Mutating a minibinder against a Nocardia TIGR03086 family protein

A phenylalanine on a loop of the target, a TIGR03086 family protein from Nocardia, met both the second and third helices of the 85-residue starting minibinder. All structures and binding effects described here were computed, not measured.

Target sequence: MDDTDSELLAHLDAAATGFGDRLRMVPPTHWDHPTPCTEWNVSQLVDHMIQGNDIYVAMLRGASAAEFMARLGQEVGHDDPVTAYEVAVEQCRAAFRVEGALDRIVDYPFGPVPGRQLLGLYVVDAVVHTWDLARAVGLDEHLDPKTVRWILDNFEWIYHEVSESPLTDGHRYYGPHTHTAVPATSQQVRLLHMMGREP

Starting binder: MMSEEEFEEVLEEREEEVERMMERMGVEDEEDAEEVLEFVREKMREAYELLNEAGVDSDEAVSILNKLLPWFIYPLIYVLIQRLR

Modelled complex:
């Protein structure tokens, strides 16, 4: 595993931790509150994040785009969502660390992608849903500025088709940190706008 | 299974949302705007076909398709718009 892959895996870990930190602070009375994801209350958003880890593991193991779509709407309650999330994250972290996983082409719904691009999609998803959860229950809405900057620097690569992107030739990770002159709060607002939110 | 009629109703509502998104992002050229809308139609139909392939029922498929735009398609639209500029 080269240094670029190690850095990418570190972003996975940081993004998953950020959501988990908010999840552990959800008040018992807030699980039915609406979220910025208009179709989900807090409980449903959290269930989505737990299942999202399981979906990505399935993709890395050869699941189809149709299976991805079918799992997207499944509702599964969890008696202990914090523990369920931590278990799902650990399984997902392990799956991305299997030899060859970052190079494996997976059948993502809008086009085949290598595992490292799927990891980037995971990071964006986890970071943006951290904001959704924090907004919904009145927690700290500040996202990790290092992760936000990384997402913005790599946004086109994360959402570009693998077979047509020069950024994926030679399986290099491209995403050096840009300079820090831009305020962190404006970068976060930009990311949220790009993802269809109105902060 | 979701019918074509149900799909077209969902698609029409999502196209209206995409038009509002394009206005917010400053897309002024009518050819660019139509390219974005055609991209959205293509991606929404791909998702619709996958949902039917998976055997997802109509109510659930409508729910999933209503969530795709803010979740999976918005960043793709953003990248497309950047390439058009």
């Amino acid at each position: 595993m080269d240094d670029t892959d190690s850095e990418l895996l570190a972003h996975l870990d940081a993004a998953a931790t950020g959501f988990g930190d908010r999840l552990r602070m959800v008040p018992p009375t807030h699980w039915d509150h609406p979220t910025p994801c208009t179709e989900w209350n807090v409980s449903q958003l959290v269930d989505h994040m737990i299942q999202g880890n399981d979906i990505y593991v399935a993709m890395l193991r050869g699941a189809s785009a149709a299976e991805f779509m079918a799992r997207l709407g499944q509702e599964v309650g969890h008696d202990d969502p914090v523990t369920a999330y931590e278990v799902a994250v650990e399984q997902c972290r392990a799956a991305f660390r299997v030899e060859g996983a970052l190079d494996r082409i997976v059948d993502y719904p809008f086009g085949p992608v290598p595992g490292r691009q799927l990891l980037g999609l995971y990071v964006v998803d986890a970071v943006v849903h951290t904001w959704d959860l924090a907004r919904a229950v009145g927690l700290d809405e500040h996202l990790d500025p290092k992760t936000v900057r990384w997402i913005l620097d790599n946004f086109e690569w994360i959402y570009h088709e693998v077979s047509e992107s020069p950024l994926t030739d030679g399986h290099r990770y491209y995403g050096p940190h840009t300079h820090t002159a831009v305020p962190a709060t404006s970068q976060q607002v930009r990311l949220l706008h790009m993802m269809g939110r109105e902060p | 299974m979701m019918s074509e009629e149900e799909f077209e109703e969902v698609l029409e509502e999502r196209e209206e949302e995409v038009e509002r998104m394009m206005e917010r992002m400053g897309v002024e050229d009518e050819e660019d705007a139509e390219e974005v809308l055609e991209f959205v139609r293509e991606k929404m139909r791909e998702a619709y076909e996958l949902l039917n392939e998976a055997g997802v029922d109509s109510d659930e498929a409508v729910s999933i398709l209503n969530k795709l735009l803010p979740w999976f398609i918005y960043p793709l639209i953003y990248v497309l718009i950047q390439r058009l500029r």

That phenylalanine was target F110. The binder's second helix also lay against target A65, A66, M69 and A70, while its third ran from target W40 and L72 to a patch formed by F155, Y159 and M195. Each step applied several mutations together to the running best, initially the starting binder.

Step 1. The binder received M25H/K67Q/F72M/L76M, and predicted binding improved. In the third helix, M72 kept target Y108 and F110 but exchanged F68 and L72 for L121 and Y159, while binder M76 moved from Y159 to F110. Flexible methionines may have suited this aromatic surface, though no mutation was tested alone. Binder Q67 stayed against target E39 and W40, and H25 made no steady contact. This became the running best.

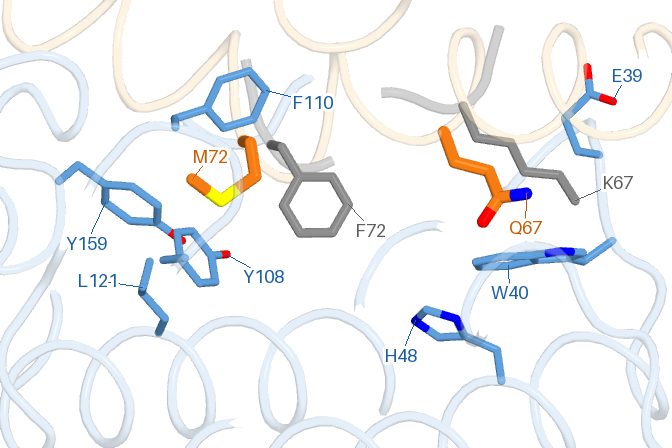
F72M and K67Q near target E39, W40, Y108, F110 and Y159, with old side chains gray, new ones orange and target residues blue. In every panel, a dashed line is a polar contact in that particular model; the text counts only contacts that most of the models share.

Step 2. The L68M/M72Y/P75Y variant was predicted to bind far worse. Binder Y75 hydrogen-bonded to the target E156 backbone but lost the proline's contact with M195. Binder Y72 lost target L121, and M68 switched from target F110 to L72. Two added rings may have crowded the third helix against the target.

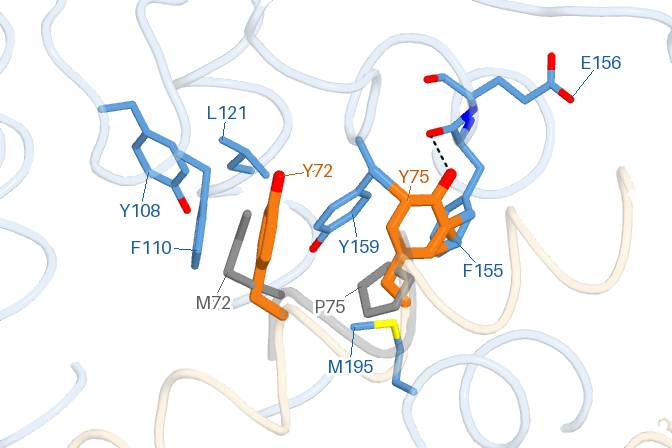
P75Y and M72Y with target Y108, F110, F155, E156 and Y159.

Step 3. With L50M/A54S/Y74V/Y78I, the binder was expected to bind less strongly. In the second helix, M50 kept the leucine's partners, but S54 lost target M69 and A70. In the third, V74 gave up target M195 and G196, and I78 lacked the hydroxyl for a hydrogen bond to R190. The binder also shifted, perhaps because packing had thinned on both helices.

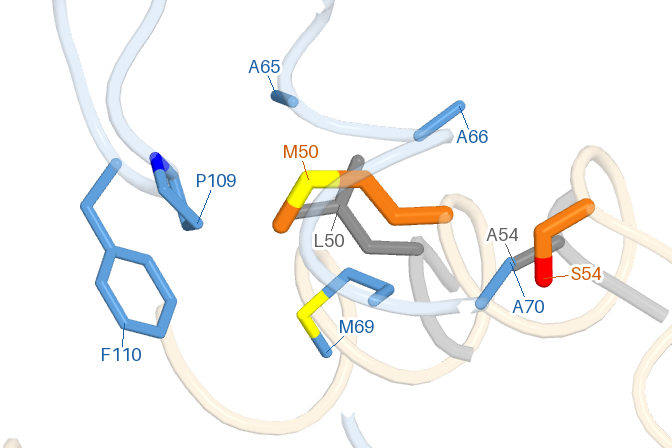
L50M and A54S with target A65, A66, M69, A70 and P109.

Step 4. In the Y74H/V79I variant, modelled binding was about as strong as in the running best. Binder H74 covered target M195 and G196 as tyrosine had, adding a hydrogen bond to the G196 backbone, and I79 kept target F155 and E156. Both looked like conservative replacements, and neither was kept.

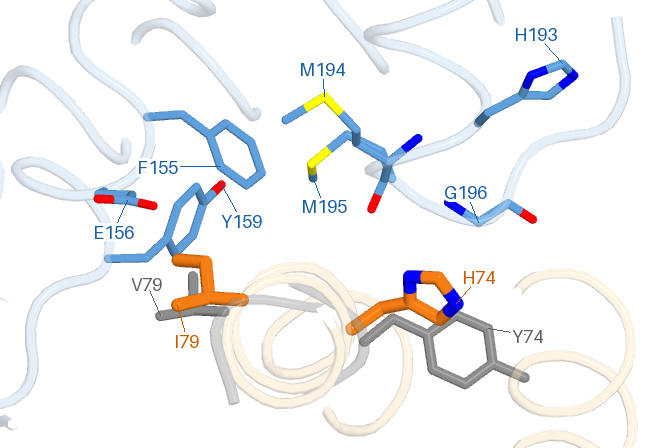
Y74H and V79I with target F155, E156, M195 and G196.

Step 5. The mutations M21Y/P75G brought an improvement in predicted binding. In the first helix, M21 had only grazed target M194, whereas Y21 lay against M194 and G196 and hydrogen-bonded to the M194 backbone. Binder G75 merely brushed target F155, Y159 and M195, where proline had packed. The gain could have come from the new anchor, from relieving the third helix of a proline, or both. The pair was carried forward.

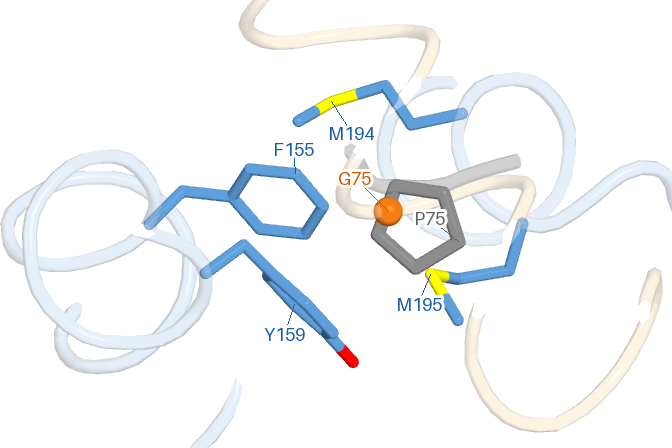
P75G with target F155, Y159, M194 and M195.

Step 6. The Y21W/E53D/I64V variant bound worse in the prediction. Binder W21 hydrogen-bonded to the target H193 backbone but gave up the tyrosine's hold on M194 and G196, and the shorter D53 no longer reached target A66. Binder V64 still touched target L72, so the other mutations seemed the likelier causes.

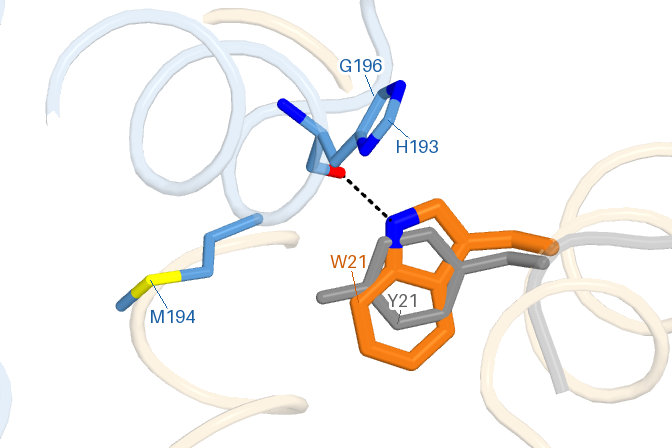
Y21W with target H193, M194 and G196.

Step 7. Given K43Y/L50S/V56L, the binder was predicted to hold the target less strongly. Binder Y43 stayed on target F110 but lost the lysine's salt bridge to E161. Small, polar S50 retained target M69 while losing A65 and P109, and loop residue L56 settled against target G73. Losing the charge pair or the hydrophobic cover could have explained the decline.

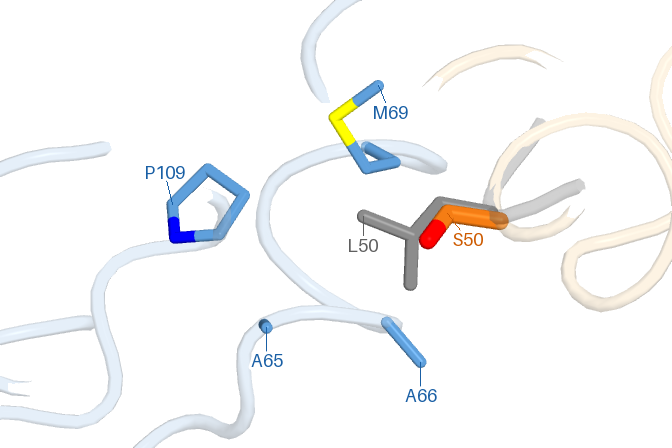
L50S with target A65, A66, M69 and P109.

Step 8. In the F39Y/A47P/L50V variant, computed binding was weaker than in the running best. Binder Y39 gained a hydrogen bond to target E161, and P47 still touched F110, but V50 traded target P109 for A66. Binder E53 and A54 both lost target A66, suggesting that proline and valine, neither as helix-friendly as the residue it replaced, had disturbed the second helix.

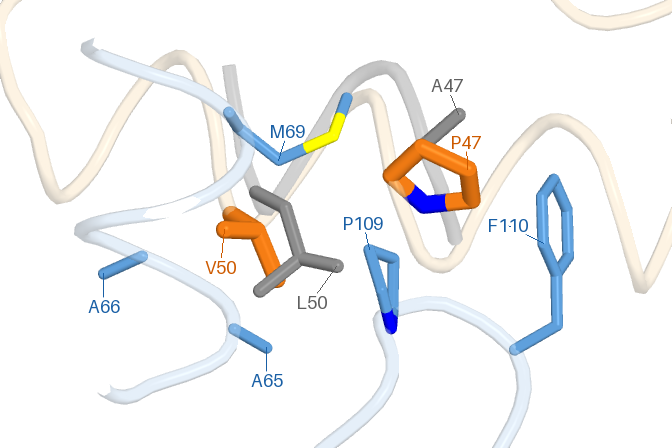
L50V and A47P with target A65, A66, M69, P109 and F110.

Step 9. The binder was mutated by H25L/L51R/A54L/G75W, and predicted binding declined steeply. The variant could not be placed reliably on the target, so its contacts offered no explanation. Previously, binder H25 had hydrogen-bonded to the target H193 backbone, L51 and A54 had rested on M69, and G75 had faced F155 and Y159. Added bulk or charge there may have prevented a fit.

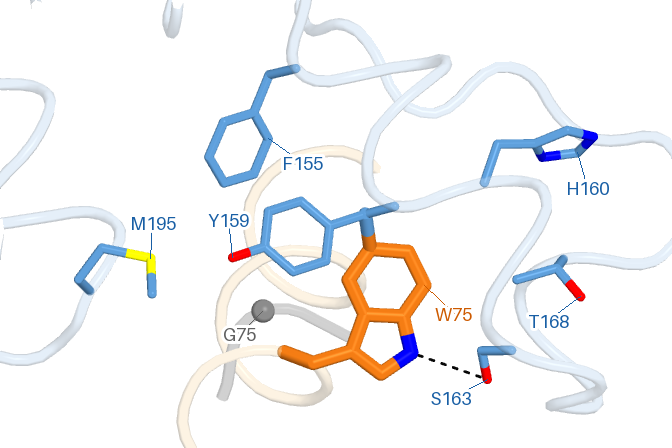
G75W with target F155, Y159, H160 and M195.

Step 10. The M72E/V79L variant was predicted to bind about as well as the running best. Binder E72 kept target Y108 and F110 and hydrogen-bonded to Y108, but lost L121 and Y159; L79 picked up Y159. Salt bridges from binder K43 and R83 disappeared. Gains and losses may have cancelled, and the variant was set aside.

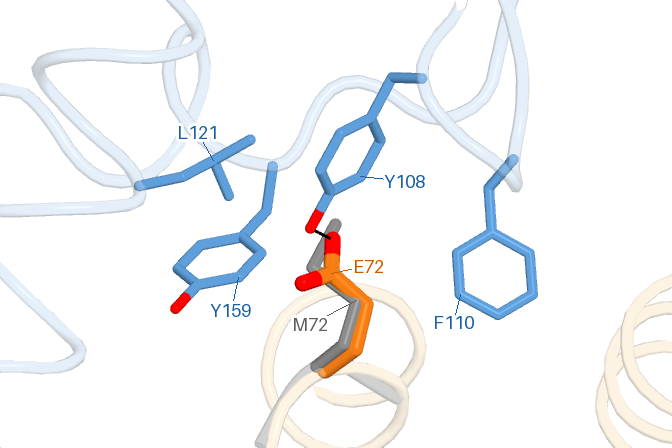
M72E with target Y108, F110, L121 and Y159.

Step 11. With R24E/H25F/M72K, the binder was expected to bind about as strongly as before. Charge reversal at binder position 24 removed the salt bridge to target E198, while F25 lay against H193 and M194 without the histidine's hydrogen bond. Binder K72 kept target Y108 and F110, presumably through its aliphatic stem. The running best was unchanged.

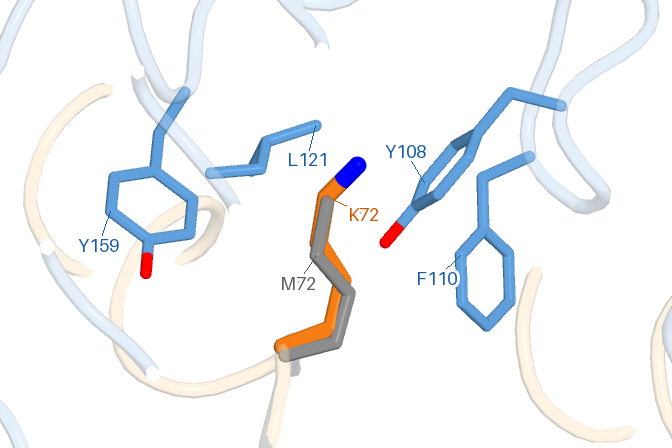
M72K with target Y108, F110, L121 and Y159.

Step 12. In the L68P/L69V/W71D variant, modelled binding was stronger than in the running best. Binder D71 left target W40 and L72 and formed a salt bridge with R197, despite lying near the like-charged D125. Binder P68 took over W40 and L72, where leucine had touched F110, and V69 skimmed target M69 and F110. The combination apparently added a charge pair while keeping the hydrophobic patch covered. All three mutations were carried forward.

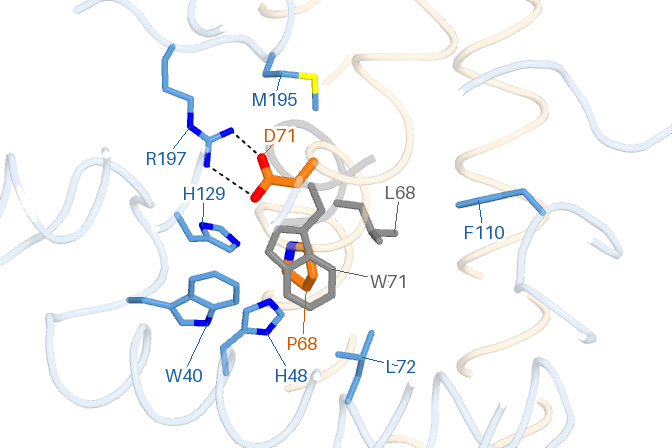
W71D and L68P with target W40, L72, F110 and R197.

Step 13. The mutations A54L/N66E/Q67N/M72Y led to a decline in predicted binding. Binder L54 and E66 kept their predecessors' partners, the shorter N67 lost target E39, and Y72 exchanged target F68 and P109 for L121 and Y159. Binder L50 also slipped off target A65 and P109, so extra bulk at 54 or 72 may have displaced the second helix.

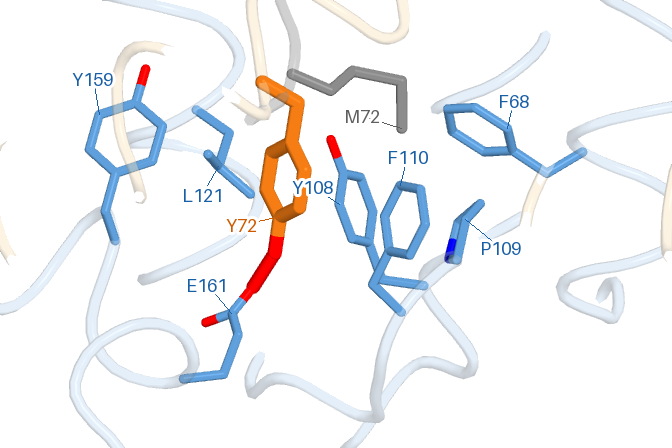
M72Y with target F68, Y108, P109, F110, L121 and Y159.

Step 14. The R24G/D29S/I64V/Y74I variant bound about equally in the prediction. Binder G24 lost the salt bridge to target E198, I74 kept M195 but not G196, and V64 stayed on target L72. Binder loop position 29 had no steady contact either way. The lost interactions seemed dispensable, but the variant was not adopted.

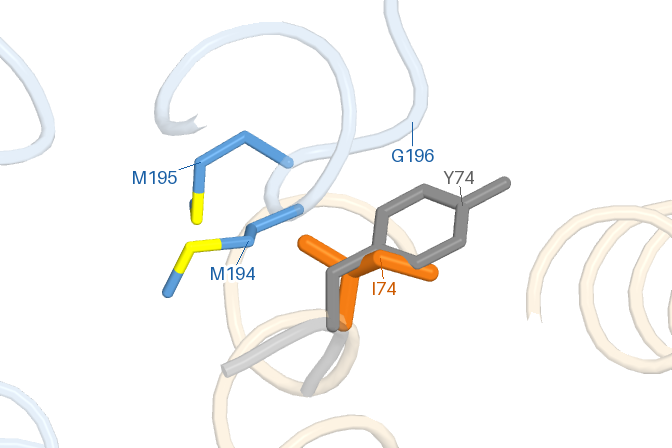
Y74I with target M194, M195 and G196.

Step 15. Carrying A47I/V56Y/G75W, the binder was predicted to bind far less strongly. Yet each new side chain gained contacts: I47 reached target M69, Y56 hydrogen-bonded to the target backbone at M69, A70 and G73, and W75 met L121, V124, Y159 and M195. Meanwhile, binder E46 lost target F110, and A54 lost A66 and M69. The larger residues may have propped the second helix away from its seat.

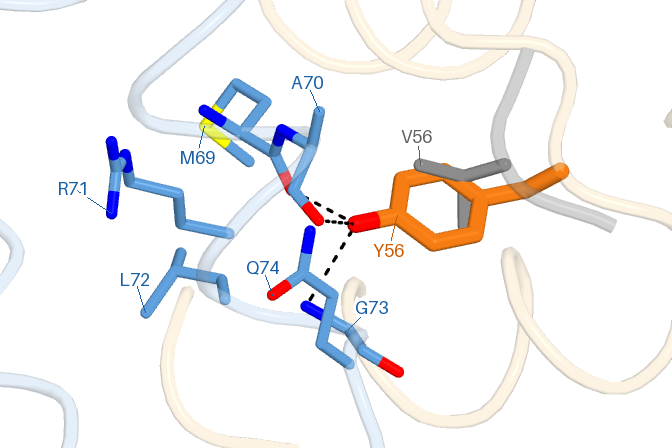
V56Y with target M69, A70, L72 and G73.

Step 16. In the R24K/Q82M variant, computed binding roughly matched the running best. Binder K24 preserved the positive charge and the salt bridge to target E198, and also touched H193. Binder position 82 had no steady target contact before or after. Neither mutation was retained.

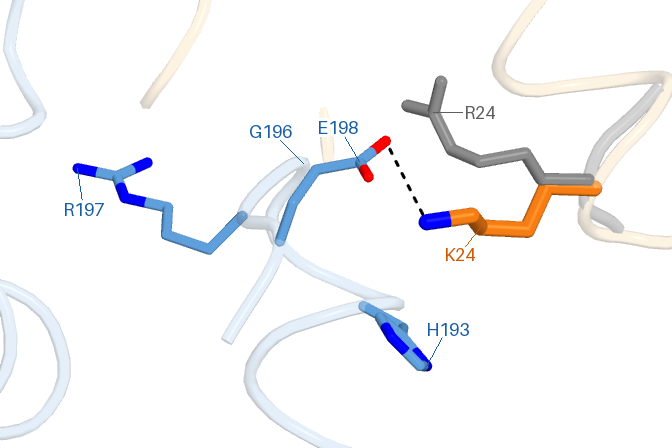
R24K with target H193, G196, R197 and E198.

The overall best was the design from step 12, which carried M21Y/M25H/K67Q/L68P/L69V/W71D/F72M/P75G/L76M. It was predicted to bind far better than the starting binder, with a confidently modelled interface.

Final binder: MMSEEEFEEVLEEREEEVERYMERHGVEDEEDAEEVLEFVREKMREAYELLNEAGVDSDEAVSILNQPVPDMIYGMIYVLIQRLR

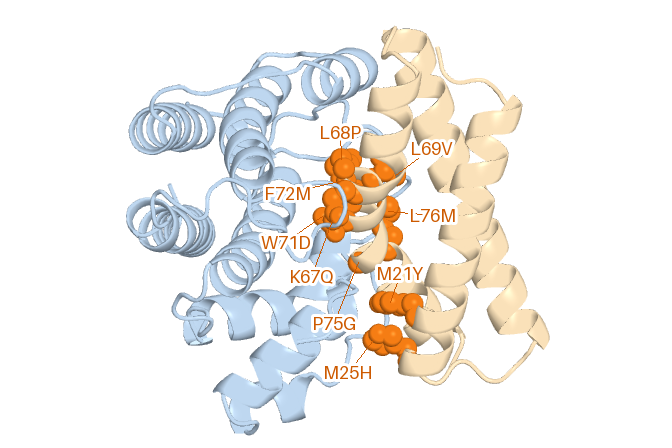
The final complex, with the target pale blue, the binder pale orange and side chains that differ from the start as orange spheres.

Because mutations came in groups, the preferences at single positions remained inferences. On the binder's second helix, the predictions favored leucine at 50 and a small alanine at 54 against the target helix bearing M69, with K43 and A47 beside target F110. On the first, they favored tyrosine at 21, bonded to the target M194 backbone.

On the third helix, the predictions favored P68 against target W40 and L72 together with an acidic residue at 71 facing R197, glutamine at 67 by target E39, methionines at 72 and 76 around F110, and glycine at 75 opposite F155 and Y159. Position 72 also tolerated flexible charged chains, 74 accepted histidine or isoleucine, 79 took larger aliphatic residues, and the salt bridge from 24 appeared optional.

The predictions argued against replacing binder L50 or A54, against tyrosine at 72, and above all against a large aromatic residue at 75, which was present in every steep decline.